The target was a DUF507 domain-containing protein from Acidobacteriota: MQFQREYVAYMAKQVLKRLTDDGLITFEQPDYVIEVINQVMLEELSVEDRINDEVRKILEEHGNQMKELGASYEDAFKAIKKELVRQRKVIL

The starting binder was an antibody Fv: VH: QVQLVQSGAEVKKPGSSVKVSCKASGGSGGLAIISWVRQAPGQGLEYLGEVLPDLEKTNYNKKFKGRVTITADKSTSTAYMELSSLRSEDTAVYYCARIDLYATPNGKYPEYWGQGTMVTVSS VL: DVVMTQSPLSLPVTLGQPASISCRSSQSLLSSDGYTYLNWFQQRPGQSPRRLIYKASNRASGVPDRFSGSGSGTDFTLKISRVEAEDVGVYYCMQRLKSPRTFGQGTKLEIK

Here is the predicted structure of the unmutated complex.
């Protein structure tokens, strides 16, 4: 996430710059607006990482049972992730 | 709260087959493993097999040598256990059990049991 | 198959007193992942089984803290610190390390 954080911060600044330079919007607190954009973008970009972490926790808890059923780690990961994405109604 | 409702009691002749259903209701419909266990009158518990419907994977107790078939229909949230070539010793209460693979925030995974289905095999 | 042996098979207990049920497996239930795959179940009269303990010592959701599981390898114990009237029933240990899953014979707990 450190690499992504710096890139997201850069993008937030470019968005604000484009809006203000083009005369589309004027902000009284541009540093605050940049921070809000940055936080929103970071939150959206981290959804998949959080889903992946949940999948890993499920596999840690139930891995022996899935091995008994003949499921490979990769197949189980994909199936669990697909179901979590469906239940959480997220877009990846 | 998930409830598992099984099909009603059955009386069967030796050599026939029985198919018991187990429907989940009132729950999240998340990832789950459905297991089947039986209990002969006055006896302990005996595992038959299980299915993970999302991966289409099953595991069977080899004692039954292919007499048991476990399936699931995700669209109706229903699992099935079919036991063929019935014998008098197959007289038992048949239970389904479901463990959800979705972790609660405290790391616990709920397990639910159906009410049981009495299958009587007699001539 | 892994054989699970419980003792005692019948356990009369005075209300409010502790109870202890032993379970022994014919093979170690310790997996290479570091977990021990031993569960305990309770079956009250006329009811379906209910999981009490999973992975040897973890209480399942909704299980009172008077129930505890312990043990490792091949020797396991279920303890009830203070028996209540609702605890009457049959208790089963089960292993799920090796296919097929196998249960102990059951221990019938009664209030004397």

Every structure and binding outcome described here was predicted by computation, and none came from an assay. Binder residues carry H: for the heavy chain or L: for the light chain, while target residues have no prefix. Numbering is sequential along each chain and follows no antibody scheme.

The site was a pair of helical stretches joined by a loop at Gly70 and Ala71. It mixed nonpolar side chains, including Ile58, Leu69, Ala79, Ile80 and Leu84, with polar and acidic ones. In the starting design, CDR-H3 lay against Ile58, Glu61, His62 and Leu84, while CDR-H1 and CDR-H2 covered Gln65, Leu69 and the helix face from Ala76 to Glu83. The light chain met Glu61, Asn64 and Gln65. Each variant was built on the best design so far, called the parent, and compared with it.

The first variant changed H:Leu55 to Phe and H:Tyr109 to Gly. The leucine had rested on Ala76 and Ala79, the tyrosine on Glu61 and His62. The pair ranked far lower than the start. No reliable model of the complex emerged, so contacts could not explain the result, although losing the tyrosine ring or crowding the alanines might have contributed.

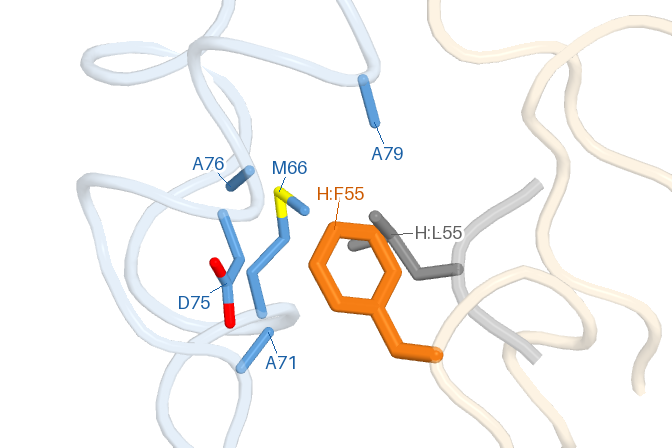
H:Leu55 to Phe near Ala71, Ala76 and Ala79, with the old side chain in gray, the new one in orange and target residues in blue. These views use one predicted model apiece and draw its polar contacts as dashes; some don't hold up in repeat predictions, and the text doesn't count them.

Next, H:Ile99 to Leu was combined with L:Arg96 to Asp. The isoleucine had only grazed His62 and Gln65, while the arginine had hydrogen-bonded to Gln65 and, through its backbone, to Asn64. This variant was predicted to bind better and became the parent. H:Leu99 packed against His62, L:Asp96 kept just the backbone bond, and H:Lys57 gained contacts with Gly70 and Ala71. Branching farther from the backbone may have helped leucine meet the histidine ring, but neither replacement was tested alone.

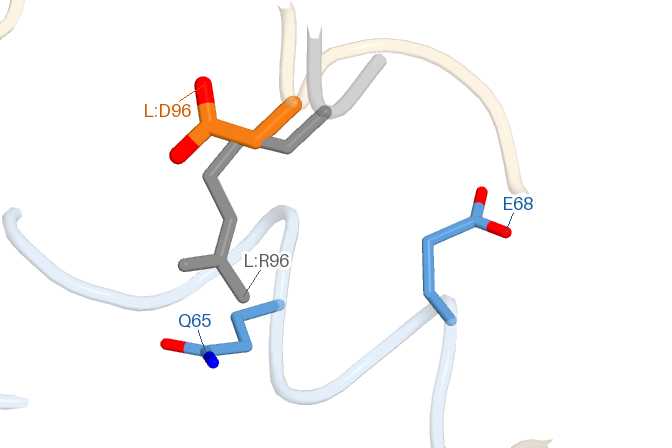
L:Arg96 to Asp, shown with target residues Gln65 and Glu68.

In CDR-H1, H:Leu31 to Tyr altered a residue that lay on Ile80 and Glu83. The replacement was expected to hurt. Tyrosine kept both contacts and added Met66 and Ala79, but H:Lys57 lost its hydrogen bond to the Gly70 backbone. Accommodating the larger ring may have disturbed the fit of the neighboring loop.

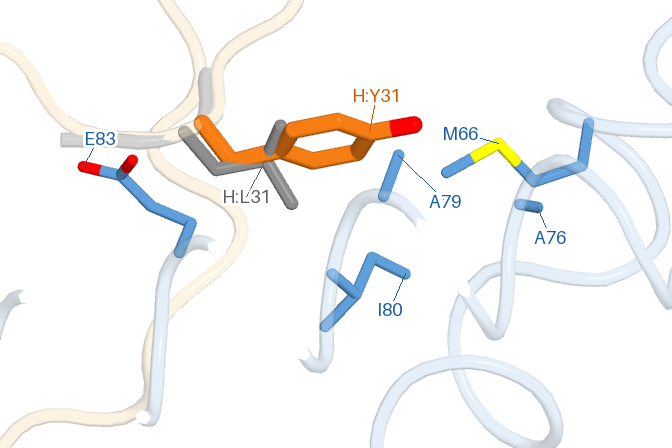
H:Leu31 to Tyr among Met66, Ala79, Ile80 and Glu83.

Another variant paired H:Gly29 to Pro with L:Arg101 to Tyr. The glycine had made no lasting contact, and the arginine had leaned on Gln65. Together they were predicted to improve binding, and both were carried forward. The tyrosine lay against Glu68, H:Glu50 picked up packing on Gln65, and the proline just brushed Gln87, while H:Lys57 lost Ala71. The gain could have come from the rearranged packing, from proline stiffening CDR-H1, or from both.

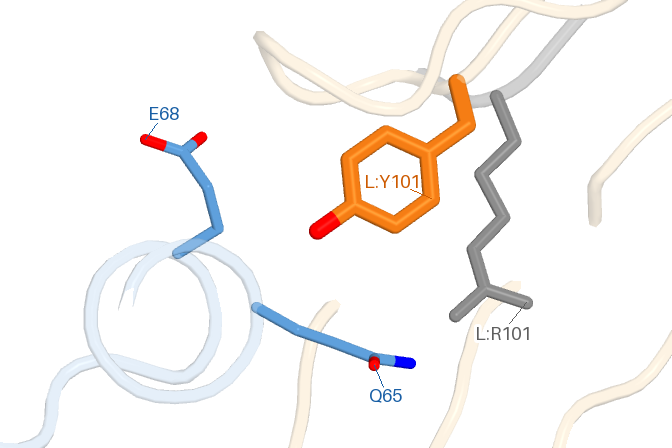
L:Arg101 to Tyr beside Gln65 and Glu68.

On that parent, H:Leu99 to Thr and L:Tyr101 to Ser shortened the side chains touching His62 and Glu68, respectively. The variant ranked lower. Threonine scarcely reached His62, serine had no stable contact, and H:Asn59 traded packing on Glu68 for a hydrogen bond to its backbone. The small polar residues probably left too much surface uncovered, though their separate costs were unknown.

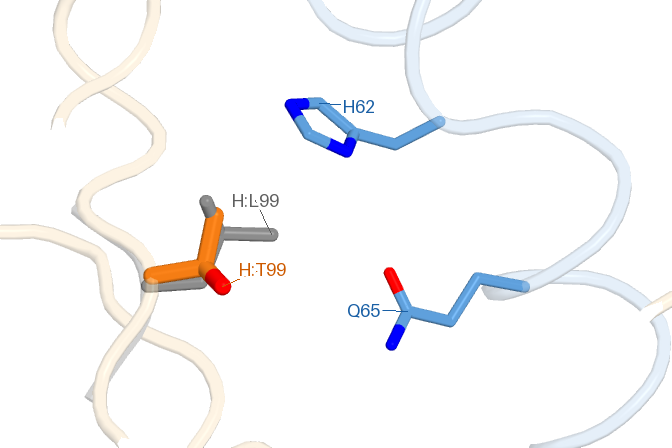
H:Leu99 to Thr, with His62 and Gln65 of the target.

H:Tyr102 to Met was then tried with L:Tyr37 to Thr. The heavy-chain tyrosine had contacted Leu84 and Gln87, hydrogen-bonding to the latter, and the light-chain one had rested on Asn64. Predicted binding was about the same, and the parent stayed. Methionine lay along Glu83 and Leu84. Threonine hardly touched Asn64, but L:Ser31 and L:Asp33 gained contacts there, which may have compensated.

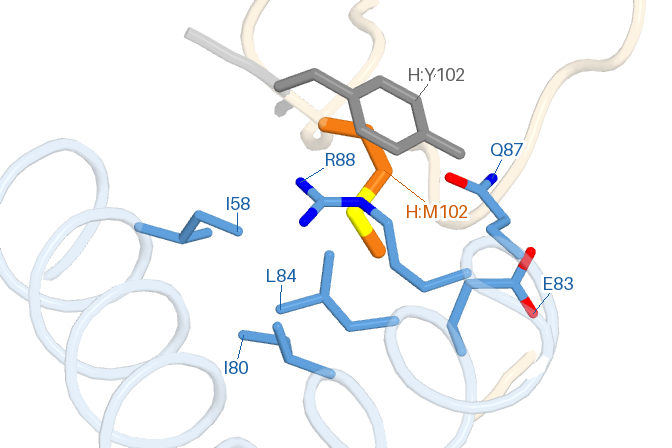
H:Tyr102 to Met near Glu83, Leu84 and Gln87.

In CDR-H2, H:Asp54 to Leu exchanged a side chain that sat against Glu83, with the two negative charges close together. This single replacement was predicted to improve binding and entered the parent. Leucine packed on Ala79, Ile80 and Glu83, while H:Leu31 gave up its own Glu83 contact. The likely benefit was twofold: the repulsion between carboxylates disappeared, and a nonpolar side chain covered a largely nonpolar patch of helix.

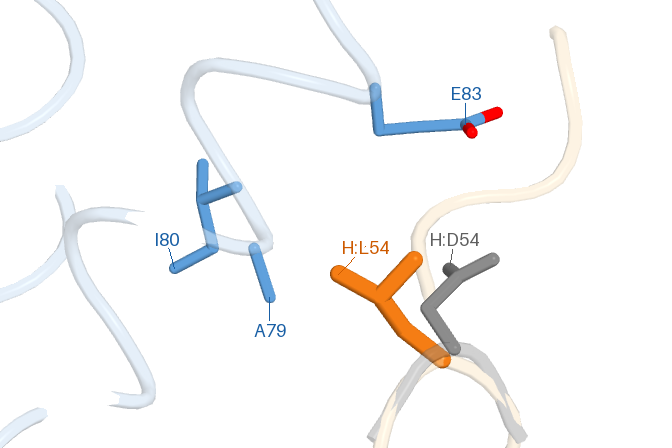
H:Asp54 to Leu facing Ala79, Ile80 and Glu83.

The next variant carried H:Thr58 to Ile and H:Tyr102 to Asn. The threonine had only skimmed Leu69, and the tyrosine had still held Leu84 and Gln87. It ranked about level with the parent and was not kept. Isoleucine remained marginal, and asparagine made only glancing contact with the tyrosine's partners. As with methionine, this suggested that the ring and its hydrogen bond were dispensable.

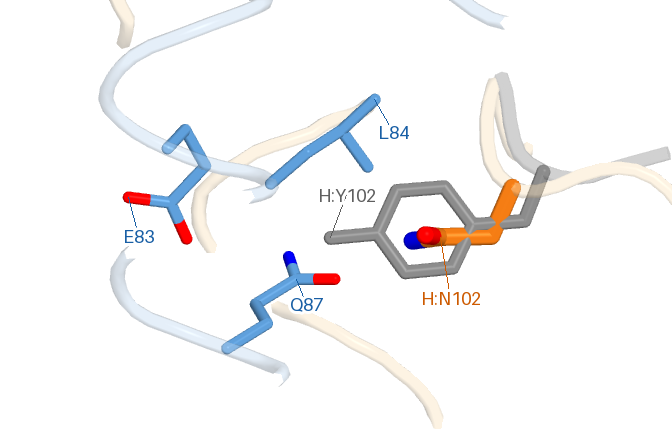
H:Tyr102 to Asn, shown with Glu83, Leu84 and Gln87.

H:Leu99 to Asp came with L:Asp33 to Asn, changing one residue that pressed on His62 and another that lightly touched Asn64. The combination was predicted to bind worse. H:Asp99 lost His62 and merely grazed Gln65, while L:Asn33 made no steady contact. Nearby, H:Tyr102 lost its bond to Gln87 and H:Tyr109 its packing on Ile58. A carboxylate is costly to strip of water and was plausibly a poor substitute for leucine, although the light-chain replacement may have shared the blame.

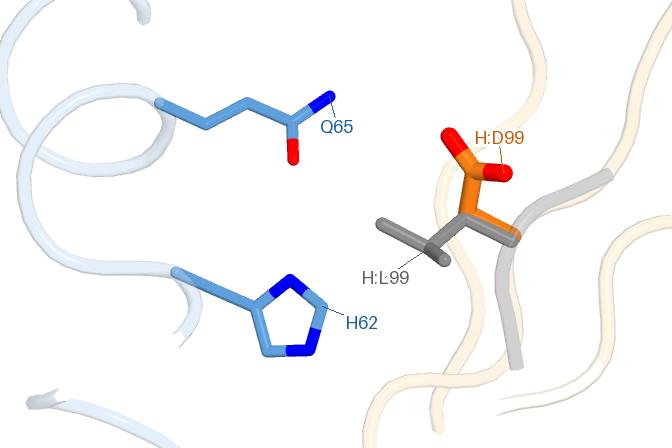
H:Leu99 to Asp near His62 and Gln65.

H:Ile33 to Tyr was paired with H:Thr58 to Glu. The isoleucine had sat on Gln65 and Leu69, with the threonine at the fringe of Leu69. These replacements were expected to hurt. Tyrosine retained the old contacts and added both packing on Met66 and a hydrogen bond to its backbone, while glutamate stayed peripheral. However, H:Leu55, H:Lys57 and H:Asn59 lost packing on Ala79, Gly70 and Leu69, respectively. Either the bulky ring or the new charge may have unsettled CDR-H2.

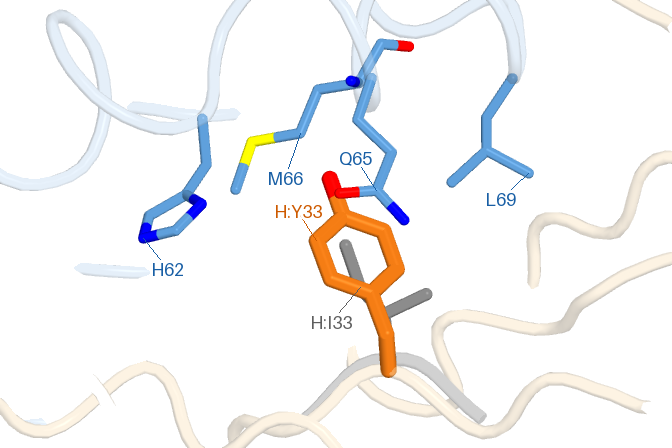
H:Ile33 to Tyr among His62, Gln65, Met66 and Leu69.

H:Leu101 to Asn changed only a CDR-H3 residue that lay against His62. The variant was predicted to bind far worse. Asparagine left the histidine and made faint contacts with Ile58, Leu84 and Gln87, and the adjacent H:Tyr102 no longer packed on Leu84. Because the two side chains are broadly similar in shape, the result suggested a strong need for nonpolar character at this spot between the helices.

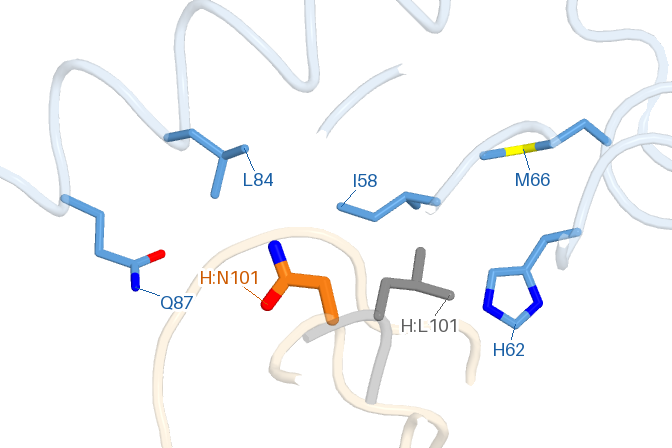
H:Leu101 to Asn, with Ile58, His62, Leu84 and Gln87 around it.

H:Leu54 to Asn and H:Leu99 to Thr were tested together. The first leucine had covered Ala79, Ile80 and Glu83, and the second His62. The result ranked below the parent. Asparagine hydrogen-bonded to Glu83 but gave up the packing, threonine again barely reached His62, and H:Ile33 and H:Glu50 lost Leu69. The new hydrogen bond apparently could not repay the combined loss of nonpolar contact.

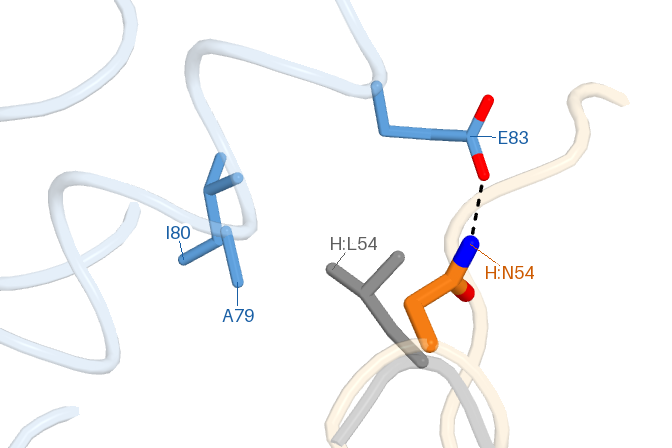
H:Leu54 to Asn beside Ala79, Ile80 and Glu83.

Another variant joined H:Leu55 to Trp with L:Ser99 to Arg. The leucine had touched Ala76 and Ala79, and the serine's backbone had hydrogen-bonded to Glu68. The pair was predicted to impair binding. Those contacts all survived, tryptophan also reached Ala71, and arginine added a bond to the Glu68 backbone. The contacts did not explain the drop, though an indole may have been an awkward fit over the alanines.

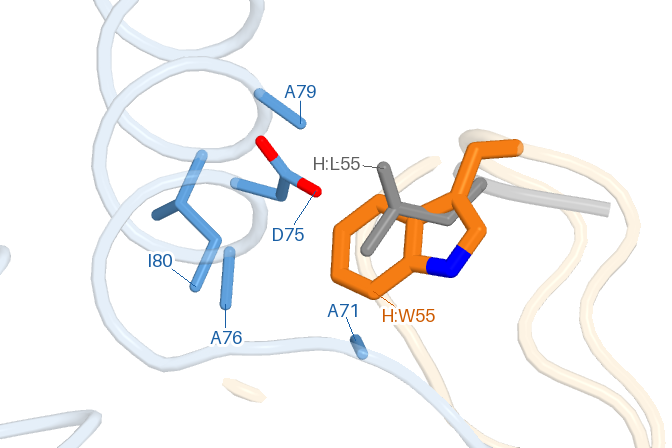
H:Leu55 to Trp near Ala71, Ala76 and Ala79.

L:Ser99 to Arg appeared again, now with H:Tyr109 to Lys. The serine had its backbone bond to Glu68, and the tyrosine had spanned Ile58, Glu61 and His62. This variant ranked lower. Arginine formed a salt bridge with Glu68, and lysine formed one with Glu61 while hydrogen-bonding to His62. Yet the ring's packing on Ile58 and His62 was gone, as was the salt bridge from L:Lys55 to Glu61. The new lysine may simply have displaced an existing partner, although the arginine could not be excluded as a cause.

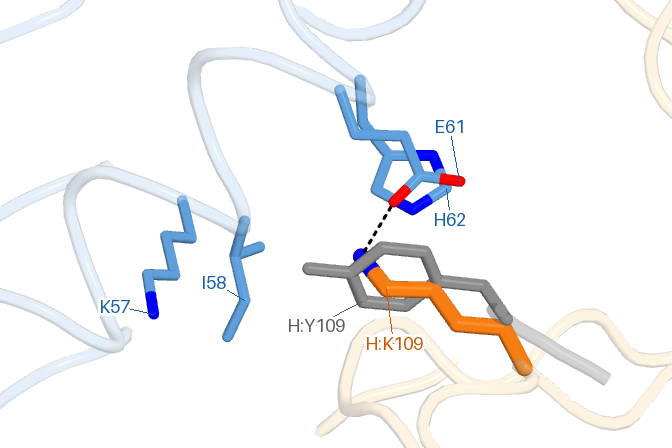
H:Tyr109 to Lys, shown with Lys57, Ile58, Glu61 and His62.

Within CDR-H2, H:Val51 to Leu was combined with H:Leu55 to Asp. The valine had brushed Leu69, and the leucine had covered Ala76 and Ala79. Binding was predicted to be worse. H:Leu51 remained marginal, while aspartate abandoned both alanines and only grazed Ala71. Lost nonpolar packing, perhaps compounded by a negative charge near Asp75, seemed the likelier cause.

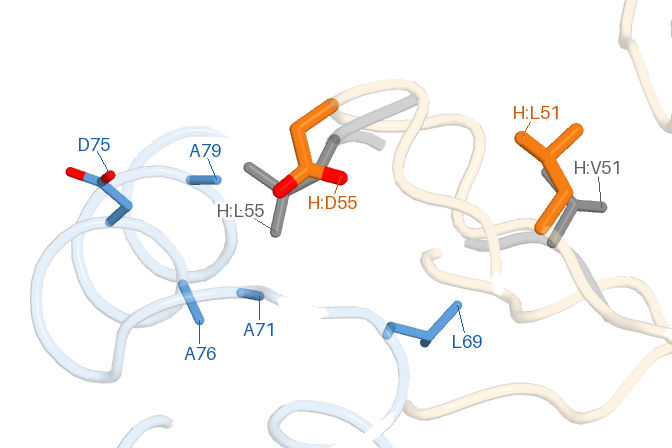
H:Leu55 to Asp and H:Val51 to Leu, with Leu69, Ala71, Asp75, Ala76 and Ala79.

H:Leu52 to Phe enlarged a side chain that had made slight contact with Met66 and Leu69. It was expected neither to help nor to hurt appreciably, and the parent was retained. The ring packed against Met66 and Ile80 and H:Leu31 regained Glu83, but H:Ile33 lost Leu69. The gains and the loss may have roughly cancelled.

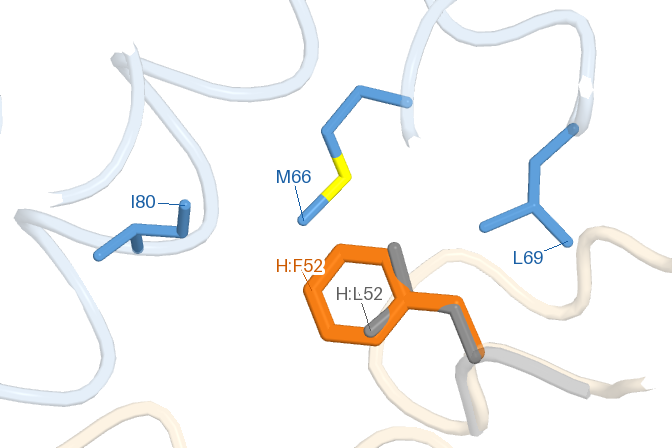
H:Leu52 to Phe among Met66, Leu69 and Ile80.

H:Val51 to Gly removed a side chain at the edge of Leu69. The ranking was essentially unchanged, and valine stayed. Glycine kept the same faint contact, suggesting that the side chain here contributed little to the interface.

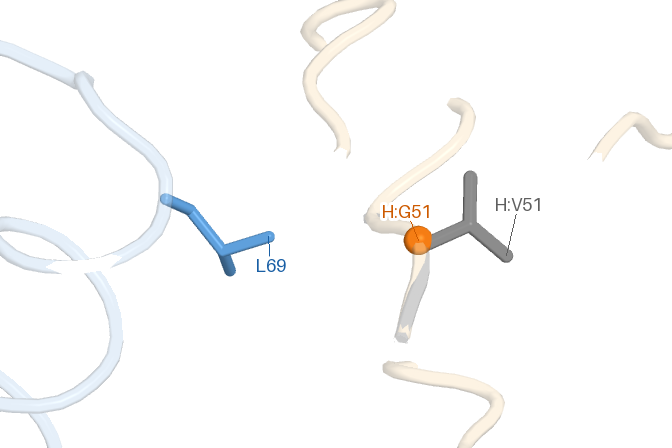
H:Val51 to Gly beside Leu69 of the target.

The best design overall carried H:Gly29 to Pro, H:Asp54 to Leu, H:Ile99 to Leu, L:Arg96 to Asp and L:Arg101 to Tyr. It ranked far higher than the start, and its interface was modelled with confidence. Its sequences were: VH: QVQLVQSGAEVKKPGSSVKVSCKASGGSPGLAIISWVRQAPGQGLEYLGEVLPLLEKTNYNKKFKGRVTITADKSTSTAYMELSSLRSEDTAVYYCARLDLYATPNGKYPEYWGQGTMVTVSS VL: DVVMTQSPLSLPVTLGQPASISCRSSQSLLSSDGYTYLNWFQQRPGQSPRRLIYKASNRASGVPDRFSGSGSGTDFTLKISRVEAEDVGVYYCMQDLKSPYTFGQGTKLEIK

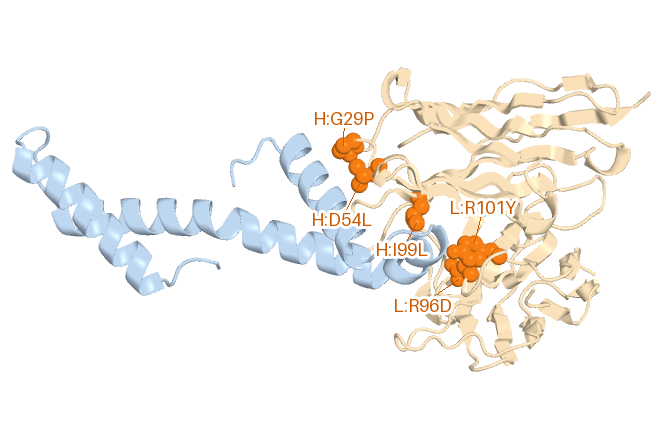
The whole final complex, with the target in pale blue, the binder in pale orange and the side chains that differ from the start as orange spheres.

Taken together, the predictions favored medium-sized nonpolar side chains against the two helices. Single replacements gave the clearest support to H:Leu101 on His62, H:Leu54 on Ala79, Ile80 and Glu83, and H:Leu31 on Ile80. Paired replacements pointed, less certainly, to H:Leu99 on His62, H:Leu55 on Ala76 and Ala79, H:Ile33 on Gln65 and Leu69, and the rings of H:Tyr109 on the first helix and L:Tyr101 on Glu68. Around them, the light chain supplied polar contacts to Glu60, Glu61, Asn64 and Glu68, several through its backbone. H:Val51, H:Leu52 and H:Tyr102 appeared more tolerant of change.

The predictions disfavored an acid next to Glu83, short polar or charged residues in place of the packing leucines, and large aromatics in place of H:Leu31 and possibly H:Ile33 and H:Leu55. Despite the site's many glutamates, variants that traded nonpolar packing for a hydrogen bond or salt bridge to one of them ranked lower.